The starting design is an antibody Fv modelled against bacterial ribosome-binding factor A. Its heavy chain sits on a helix near the target's N-terminus, CDR-H3 reaches across to the neighbouring sheet, and the light chain lies alongside.

Target sequence: MDYNRSDRVGDLLLELVSQLLMKEVSDPRIGAITLTGAEVSKDLRHAKIYFSILEGSEKKTQVASGLKSATGFIRGRVAKDLKLRFVPTIEFIYDETEDRARRIEDLLKQADVKKTT

Starting design: VH: QVQLQESGPGLVKPSETLSLTCTVSGYSITSGGFWGWIRQPPGKGLEWIGSIHDLGYALYNPSLKTRVTISVDTSKNQFSLKLSSVTAADTAVYYCARLPHEKIGFRIVPLRGLDIWGQGTMVTVSS VL: QSALTQPPSASGSPGQSVTISCTGTSSDVVNLNYVSWYQQHPGKAPKLMIYEVSKRASGVPDRFSGSKSGNTASLTVSGLQAEDEADYYCSSALSDFTFVFGGGTKLTVL

Backbone model:
């Protein structure tokens, strides 16, 4: 699979934004989250960063609001910390995939269905 | 076939700098993921030292951060470790390893596992 | 002092099953959804066996399985064979992309 320039920027943003969220963003709405993926446009102008909430989804709206309010700070820090020629806009998107997988596992346990090894 | 191989001096004097290079073959270090250094003192467990992206961003174990520099040379398909001010406690087998990312559709997803390791190189810190 | 705790040893007879636990401490942000397991024979590099709790790495036999419950991840080796005698390490990539390893478990095949 070809790994272009936008994919390499996606790798980098996942780590850098995770570090900024853990160390520099103090918004109480955000809490404990994990970044699960990134999608950077080929022109490098836009980034989608996917997140999940470590202890479930009940604070989804609150966390999303906190991330949105922190986006300007995060983007400014990304511009300063990386020597990229331009910094994409950043949109945080809740990752529904992890919630759906957990829900399926819970349903299988309740139904007492044997899993294939 | 992806292979990683550590190289560097096996003996380092106390207070000097330990310097190692990992050469990657069969895979371009610009093709995704992060590149890590791990060490294991004789008879003891594994300790993550740090990792680096091919664009030059590095992350370090906080307990070692003041002494560690990891660097990358994409033209040689290599990444390197420098650990300064070594003592006998830094005697260990040093490994390099790949932390791959996966592209699923348009999304880059971290695998969060070290899937390919070098053979390891023993570095002894002794007078 | 490790954020992941493993028993120092485990044992079983050929053909039996053995389970190795990996428990996260409550004081750290340890995401057990990203637990990986490594096998290390003496003098050899670690080999990735399991990632993301239960996914087997390429070439790993299906008698190796992983799971988690609560704050504990588990590696189960069924149909124990002599070559399974090795050290086993759990690891987690934390939310900030740092890595932590458990202290290791020496598996003995009796």
């Amino acid at each position: 699979m070809d790994y272009n320039r936008s994919d390499r920027v996606g790798d980098l943003l996942l780590e850098l934004v995770s570090q900024l969220l853990m160390k520099e963003v103090s918004d109480p709405r955000i809490g404990a989250i994990t970044l699960t993926g990134a999608e950077v446009s080929k022109d490098l102008r836009h980034a989608k960063i996917y997140f999940s909430i470590l202890e479930g989804s009940e604070k989804k709206t609150q966390v999303a609001s906190g991330l949105k309010s922190a986006t300007g700070f995060i983007r400014g820090r990304v511009a300063k910390d990386l020597k990229l020629r331009f910094v994409p806009t950043i949109e945080f998107i809740y990752d529904e995939t992890e919630d759906r997988a957990r829900r399926i596992e819970d349903l299988l346990k309740q139904a007492d269905v044997k899993k294939t090894t | 076939q992806v292979q990683l191989q550590e190289s560097g001096p096996g003996l380092v004097k106390p207070s000097e700098t330990l310097s190692l290079t990992c050469t990657v073959s069969g895979y371009s270090i610009t093709s995704g993921g992060f590149w890590g250094w791990i060490r294991q003192p004789p008879g003891k467990g594994l300790e993550w030292i740090g990792s680096i992206h091919d664009l030059g961003y590095a992350l370090y174990n906080p307990s070692l951060k003041t002494r560690v520099t990891i660097s990358v040379d994409t033209s040689k398909n290599q990444f390197s470790l420098k650990l300064s001010s070594v003592t006998a406690a830094d005697t260990a087998v040093y490994y390099c390893a790949r932390l791959p990312h996966e592209k699923i559709g348009f999304r880059i997803v971290p695998l969060r596992g070290l899937d390919i390791w070098g053979q390891g190189t023993m570095v002894t810190v002794s007078s | 002092q490790s954020a992941l705790t493993q028993p120092p040893s485990a044992s079983g007879s050929p053909g039996q099953s053995v389970t190795i636990s990996c428990t996260g401490t409550s004081s750290d942000v340890v995401n057990l959804n990203y637990v990986s397991w490594y096998q290390q024979h003496p003098g050899k590099a670690p080999k990735l066996m399991i990632y993301e709790v239960s996914k087997r790495a390429s070439g790993v036999p299906d008698r190796f399985s992983g799971s988690k419950s609560g704050n504990t991840a588990s590696l189960t080796v069924s149909g124990l064979q002599a070559e399974d005698e090795a050290d086993y390490y759990c690891s987690s990539a934390l939310s900030d992309f740092t890595f932590v390893f458990g202290g290791g478990t020496k598996l003995t095949v009796l």

All structures and binding effects here are model predictions, and experiments might show something different. Binder residues carry H: or L: for the heavy or light chain, and target residues have no prefix. Numbering runs sequentially along each chain.

CDR-H1 and CDR-H2 cover the helix from Arg8 to Gln19, with H:Gly33, H:His53 and the CDR-H3 residue H:His101 all hydrogen bonding to Asp11. H:Ile108 pairs its backbone with that of Ala38 in the sheet. Each variant is built on the current lead, initially this design, and compared with it.

The first swap is H:F106G, which removes a CDR-H3 ring resting against Glu39. The variant ranks lower, and the model cannot place it confidently. Losing the ring's packing while loosening the backbone may be costly in this background.

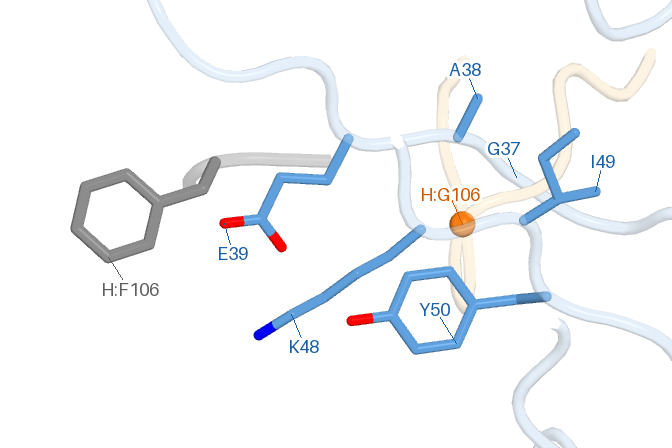
H:F106G overlaid on the earlier pose near Ala38, Glu39 and Tyr50, with the old side chain gray, the new one orange and target residues blue. Here and below, any dashes link polar atoms that lie close in one sampled model; the text goes by what most predictions agree on, which may be fewer bonds.

In CDR-H2, H:L55E replaces a leucine that packs against Arg8 and Leu12. This is a far poorer predicted binder, with no reliable pose. Although glutamate could in principle pair with arginine, the site probably needs a nonpolar group against Leu12 and the aliphatic part of Arg8.

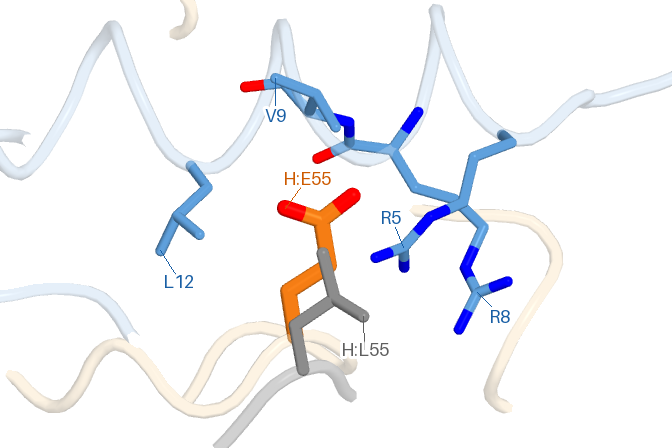
H:L55E overlaid on the earlier pose beside Arg5, Arg8, Val9 and Leu12.

H:H101R changes the histidine that lies against Asp11 and hydrogen bonds to it. The swap is predicted to be deleterious. Arginine forms salt bridges with Asp11 and Glu15, bonds to the Asp11 backbone and touches Leu14, while L:Phe97 loses its Leu14 contact. The added charge pairs bring no net gain, perhaps because the compact histidine fits this crowded spot better.

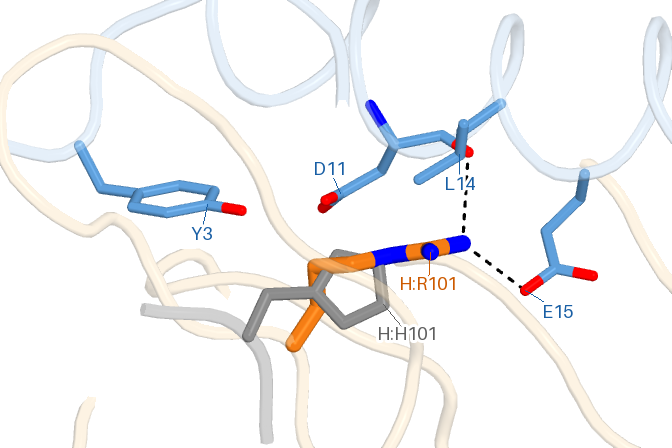
H:H101R with Tyr3, Asp11, Leu14 and Glu15.

H:G32E and H:H101Q come together, changing a CDR-H1 glycine that grazes Tyr3 and Asp11 and the same Asp11-bonded histidine. The pair ranks much worse and yields no dependable pose. A new carboxylate near Asp11 could be repelled, and glutamine may be a poor substitute for the ring, but the two effects cannot be separated.

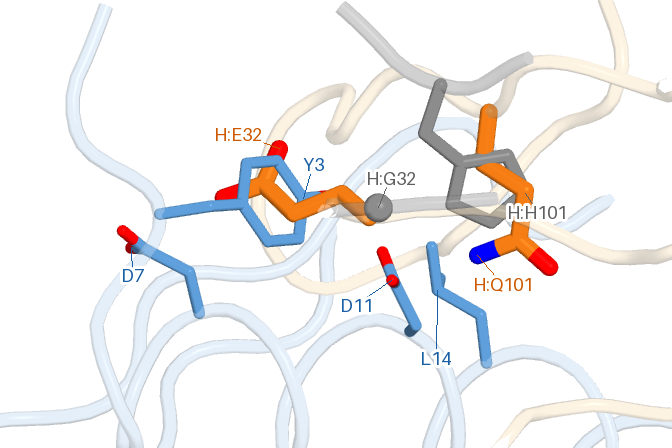
H:G32E and H:H101Q overlaid on the earlier pose near Tyr3, Asp7, Asp11 and Leu14.

H:L99N alters a residue at the base of CDR-H3 that has no consistent contact with the target. It is predicted to be beneficial and becomes the current lead. The asparagine makes no consistent contact either; elsewhere, H:Phe34 gains packing on Leu12 and L:Phe97 leaves Leu14. These shifts do not clearly explain the gain, which may come from how the loop is supported.

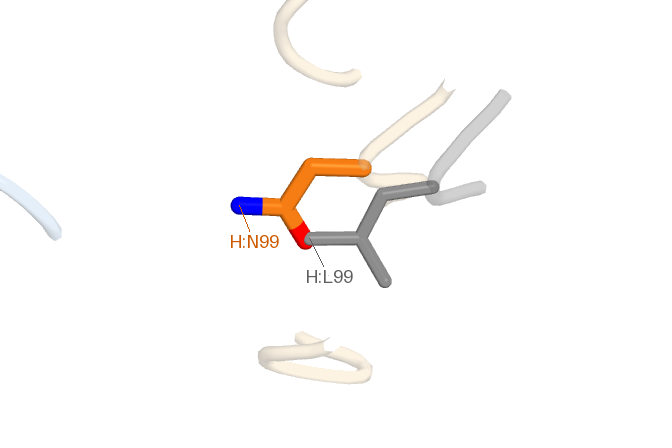
H:L99N, with no target residue close enough to be drawn.

The next variant combines H:G33R with L:S95W. The glycine makes a backbone hydrogen bond to Asp11, and the CDR-L3 serine only brushes Met22 and Lys23. It ranks far lower than the current lead. Arginine packs on Tyr3 and forms a salt bridge with Asp11, tryptophan reaches Met22, Ile33, Thr34 and Leu54, and L:Asp96 pairs with Lys23. However, the backbone bond to Asp11 disappears, as does the H:Phe34 contact with Leu12. Either bulky residue could be disturbing the fit.

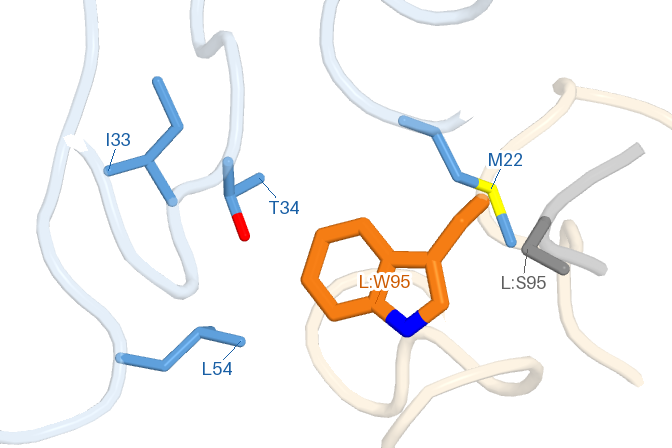
L:S95W with Met22, Ile33, Thr34 and Leu54, the old binder overlaid on the new pose.

H:K103Q takes the charge off a CDR-H3 lysine that forms a salt bridge with Asp7, bonds to the Asp2 backbone and packs on Tyr3. The result is a much poorer predicted binder whose placement is uncertain. Glutamine can still donate hydrogen bonds, so the acidic N-terminal patch seems to need the lysine's charge or reach.

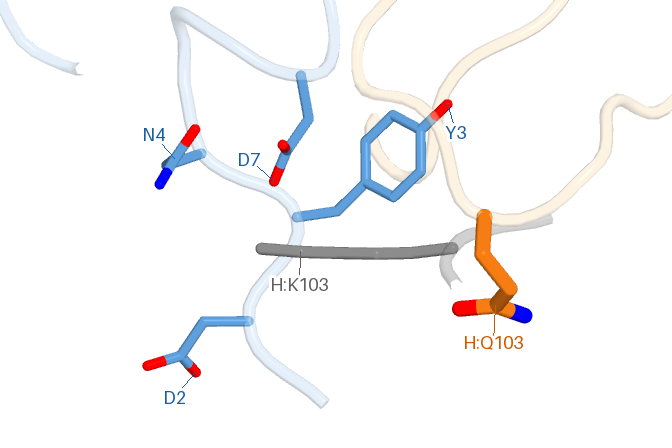
H:K103Q overlaid on the earlier pose near Asp2, Tyr3, Asn4 and Asp7.

In CDR-L1, L:N33E replaces an asparagine that hydrogen bonds to the backbone of the target's Ile33. It ranks much lower, and no trustworthy pose emerges. Glutamate is longer and cannot donate a hydrogen bond, so it may leave an unpaired charge against the target backbone.

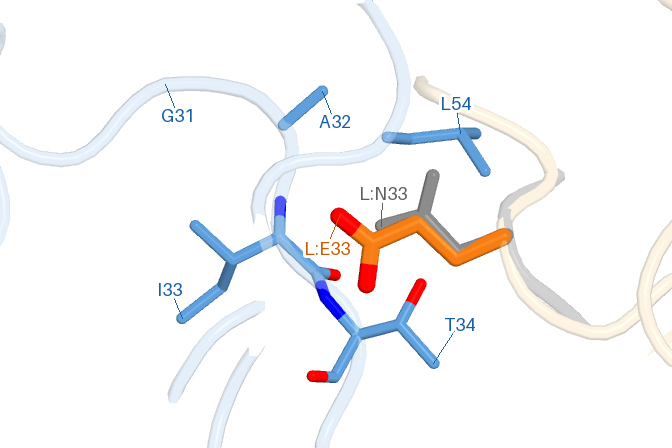
L:N33E overlaid on the earlier pose near Ala32, Ile33, Thr34 and Leu54.

H:F34I and L:F97Y change two rings on the helix. In the current lead, H:Phe34 covers Asp11, Leu12 and Glu15, and L:Phe97 touches Gln19 and Leu20. The combination is predicted to be neutral and is not kept. Isoleucine touches only Glu15, and tyrosine lies on Leu14, Glu15 and Ser18. H:His53 loses a hydrogen bond to Asp11, while H:Thr30, H:Tyr57 and H:Leu59 gain packing along the helix, so losses and gains may cancel.

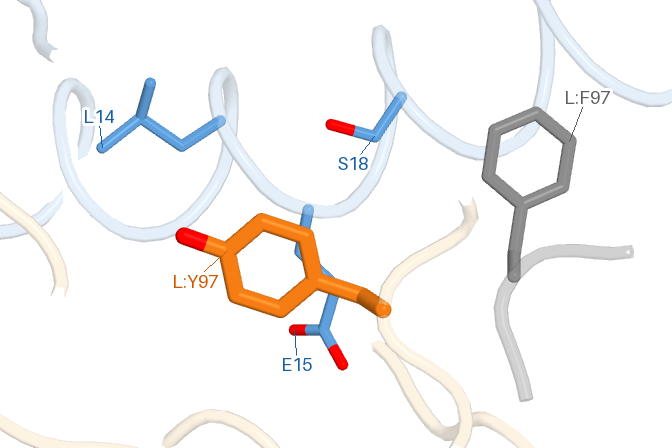
L:F97Y with Leu14, Glu15 and Ser18, the old binder overlaid on the new pose.

H:K103I puts a branched hydrocarbon in place of the lysine that engages Asp2, Tyr3 and Asp7. The swap is predicted to be strongly deleterious, and the model finds no convincing pose. Neither a neutral polar residue nor a nonpolar one stands in for lysine, which supports a role for its long, positive side chain.

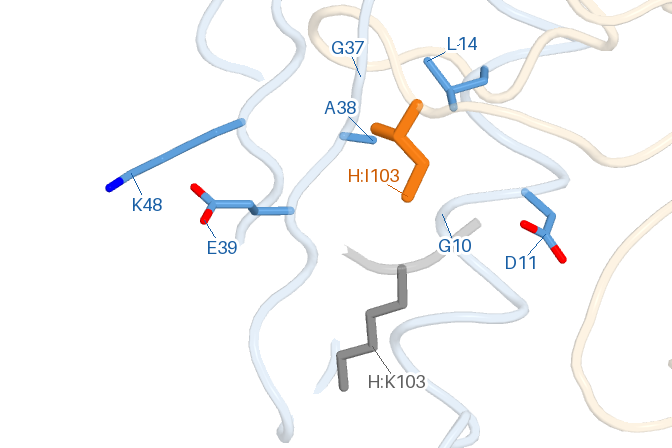
H:K103I overlaid on the earlier pose, with Asp11, Leu14, Ala38 and Glu39 among the residues drawn.

H:R112S shortens a CDR-H3 arginine that makes only glancing contact with Ser18 and Leu35 in the current lead. This variant ranks worse. Serine has no persistent target contact. The arginine bonds to the Leu35 backbone in the starting model, so even an intermittent reach to that strand may be useful.

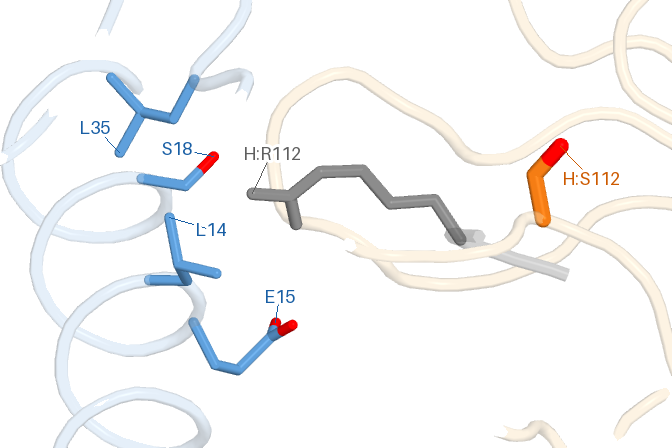
H:R112S with Leu14, Glu15, Ser18 and Leu35.

H:G33N is paired with H:D54K, altering the glycine bonded to Asp11 and a CDR-H2 aspartate that forms a salt bridge with Arg8. Together they give a far poorer predicted binder that cannot be placed with confidence. Lysine would face a like charge at Arg8, and asparagine may crowd the helix, though neither is tested alone.

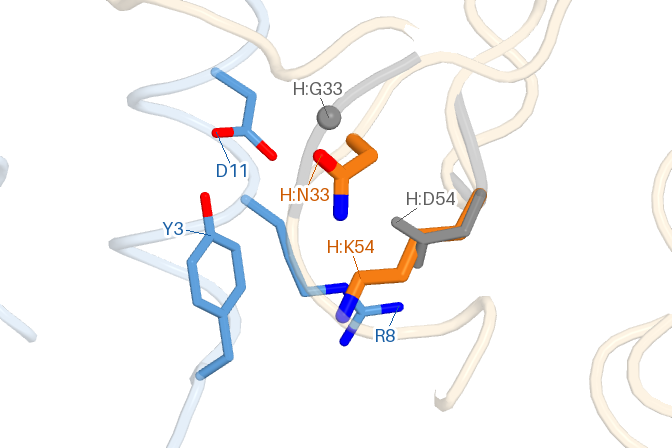
H:G33N and H:D54K overlaid on the earlier pose near Tyr3, Arg8 and Asp11.

On the sheet, H:R107Y replaces an arginine that lies across Gly37 and Tyr50 and forms a salt bridge with Asp95. It ranks lower. Tyrosine keeps only the Gly37 contact, suggesting that this position benefits from a side chain that can both lie along the sheet and deliver a charge.

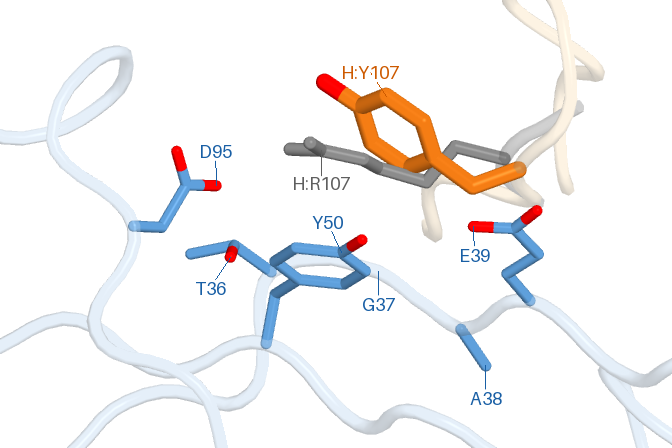
H:R107Y with Gly37, Glu39, Tyr50 and Asp95.

H:L55D puts a short acid in place of the leucine packed on Arg8 and Leu12. The variant ranks far worse and has no reliable pose. Acids of both lengths now fare alike, consistent with a need for hydrophobic packing here.

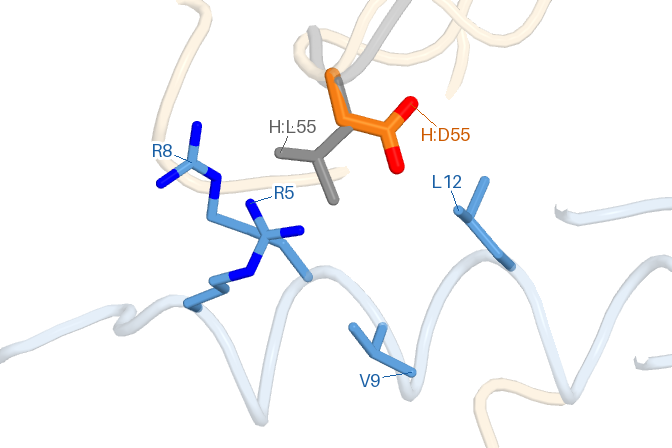
H:L55D overlaid on the earlier pose beside Arg5, Arg8, Val9 and Leu12.

H:L59K and H:F106G are made together. The CDR-H2 leucine is only loosely in touch with Glu15 and Gln19, and the phenylalanine rests on Glu39. The variant is a better predicted binder and becomes the current lead, carrying both swaps along with H:L99N. Lysine forms a salt bridge with Glu15, while glycine just skims Ala38 and Glu39. The new charge pair is a plausible source of the gain, since H:F106G alone ranked lower. That comparison lacked H:L99N, however, and H:L59K is never tested by itself, so the credit stays open.

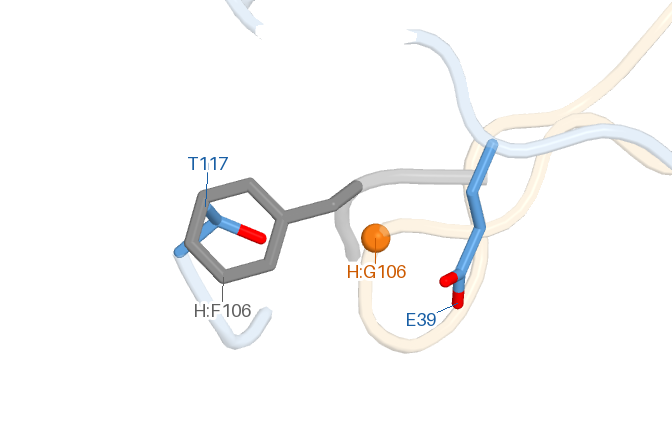
H:F106G with Glu39 and Thr117.

L:F97W enlarges a CDR-L3 ring that now packs on Glu15, Ser18, Gln19 and Met22. It ranks about level with the current lead, which is retained. Tryptophan lies on Glu15, Leu16 and Gln19, trading one part of the helix for another. This surface seems to accept different aromatic rings without rewarding extra size.

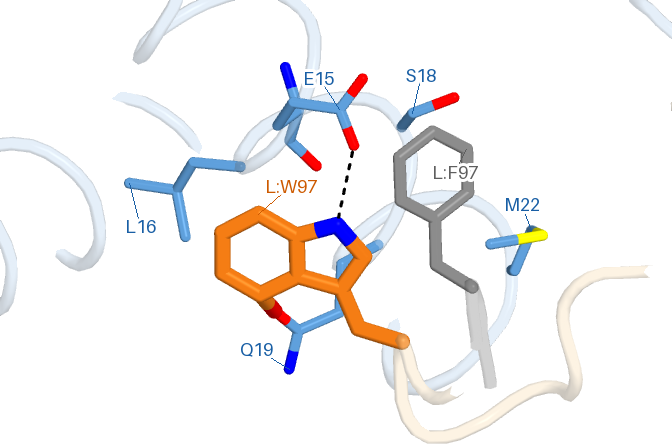
L:F97W with Glu15, Leu16, Ser18, Gln19 and Met22.

H:G33P replaces the glycine whose backbone hydrogen bonds to Asp11. The swap is predicted to be strongly deleterious. Proline makes no lasting target contact, H:His53 stops packing on Asp11, and H:Lys103 comes away from Tyr3. Proline lacks a backbone NH and restricts the loop. All three variants that replace this glycine rank far lower, which suggests that its small size and backbone geometry matter, although only this one isolates the position.

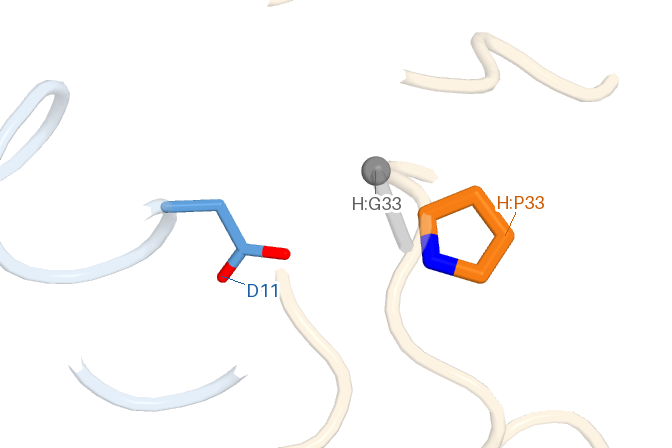
H:G33P with Asp11.

The best design overall carries H:L59K, H:L99N and H:F106G. It ranks far higher than the starting design, and its predicted interface is of moderate confidence.

Final design: VH: QVQLQESGPGLVKPSETLSLTCTVSGYSITSGGFWGWIRQPPGKGLEWIGSIHDLGYAKYNPSLKTRVTISVDTSKNQFSLKLSSVTAADTAVYYCARNPHEKIGGRIVPLRGLDIWGQGTMVTVSS VL: QSALTQPPSASGSPGQSVTISCTGTSSDVVNLNYVSWYQQHPGKAPKLMIYEVSKRASGVPDRFSGSKSGNTASLTVSGLQAEDEADYYCSSALSDFTFVFGGGTKLTVL

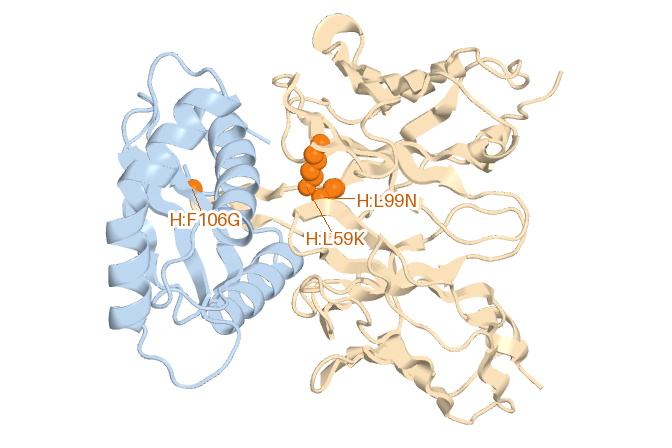
The whole final complex, with the target pale blue, the binder pale orange and side chains that differ from the start shown as orange spheres.

Against this target, the predictions favor a close fit around Asp11, provided by the H:Gly33 backbone and the histidines H:His53 and H:His101. They favor long, positive side chains at H:Lys103 for Asp7 and H:Arg107 for Asp95, and a hydrophobic H:Leu55 against Arg8 and Leu12. H:Arg112 and L:Asn33 are worth keeping near the Ile33 to Leu35 backbone. The best design also pairs H:Asp54 with Arg8 and H:Lys59 with Glu15, keeps the H:Ile108 backbone bond to Ala38, and benefits from H:Asn99 without direct contact. L:Phe97 appears to tolerate other aromatic rings.

The predictions disfavor acids in place of H:Leu55 or L:Asn33, uncharged replacements for H:Lys103, H:Arg107 or H:Arg112, and replacing H:Gly33. Extra salt bridges are not enough on their own, as both variants that put arginine against Asp11 rank lower.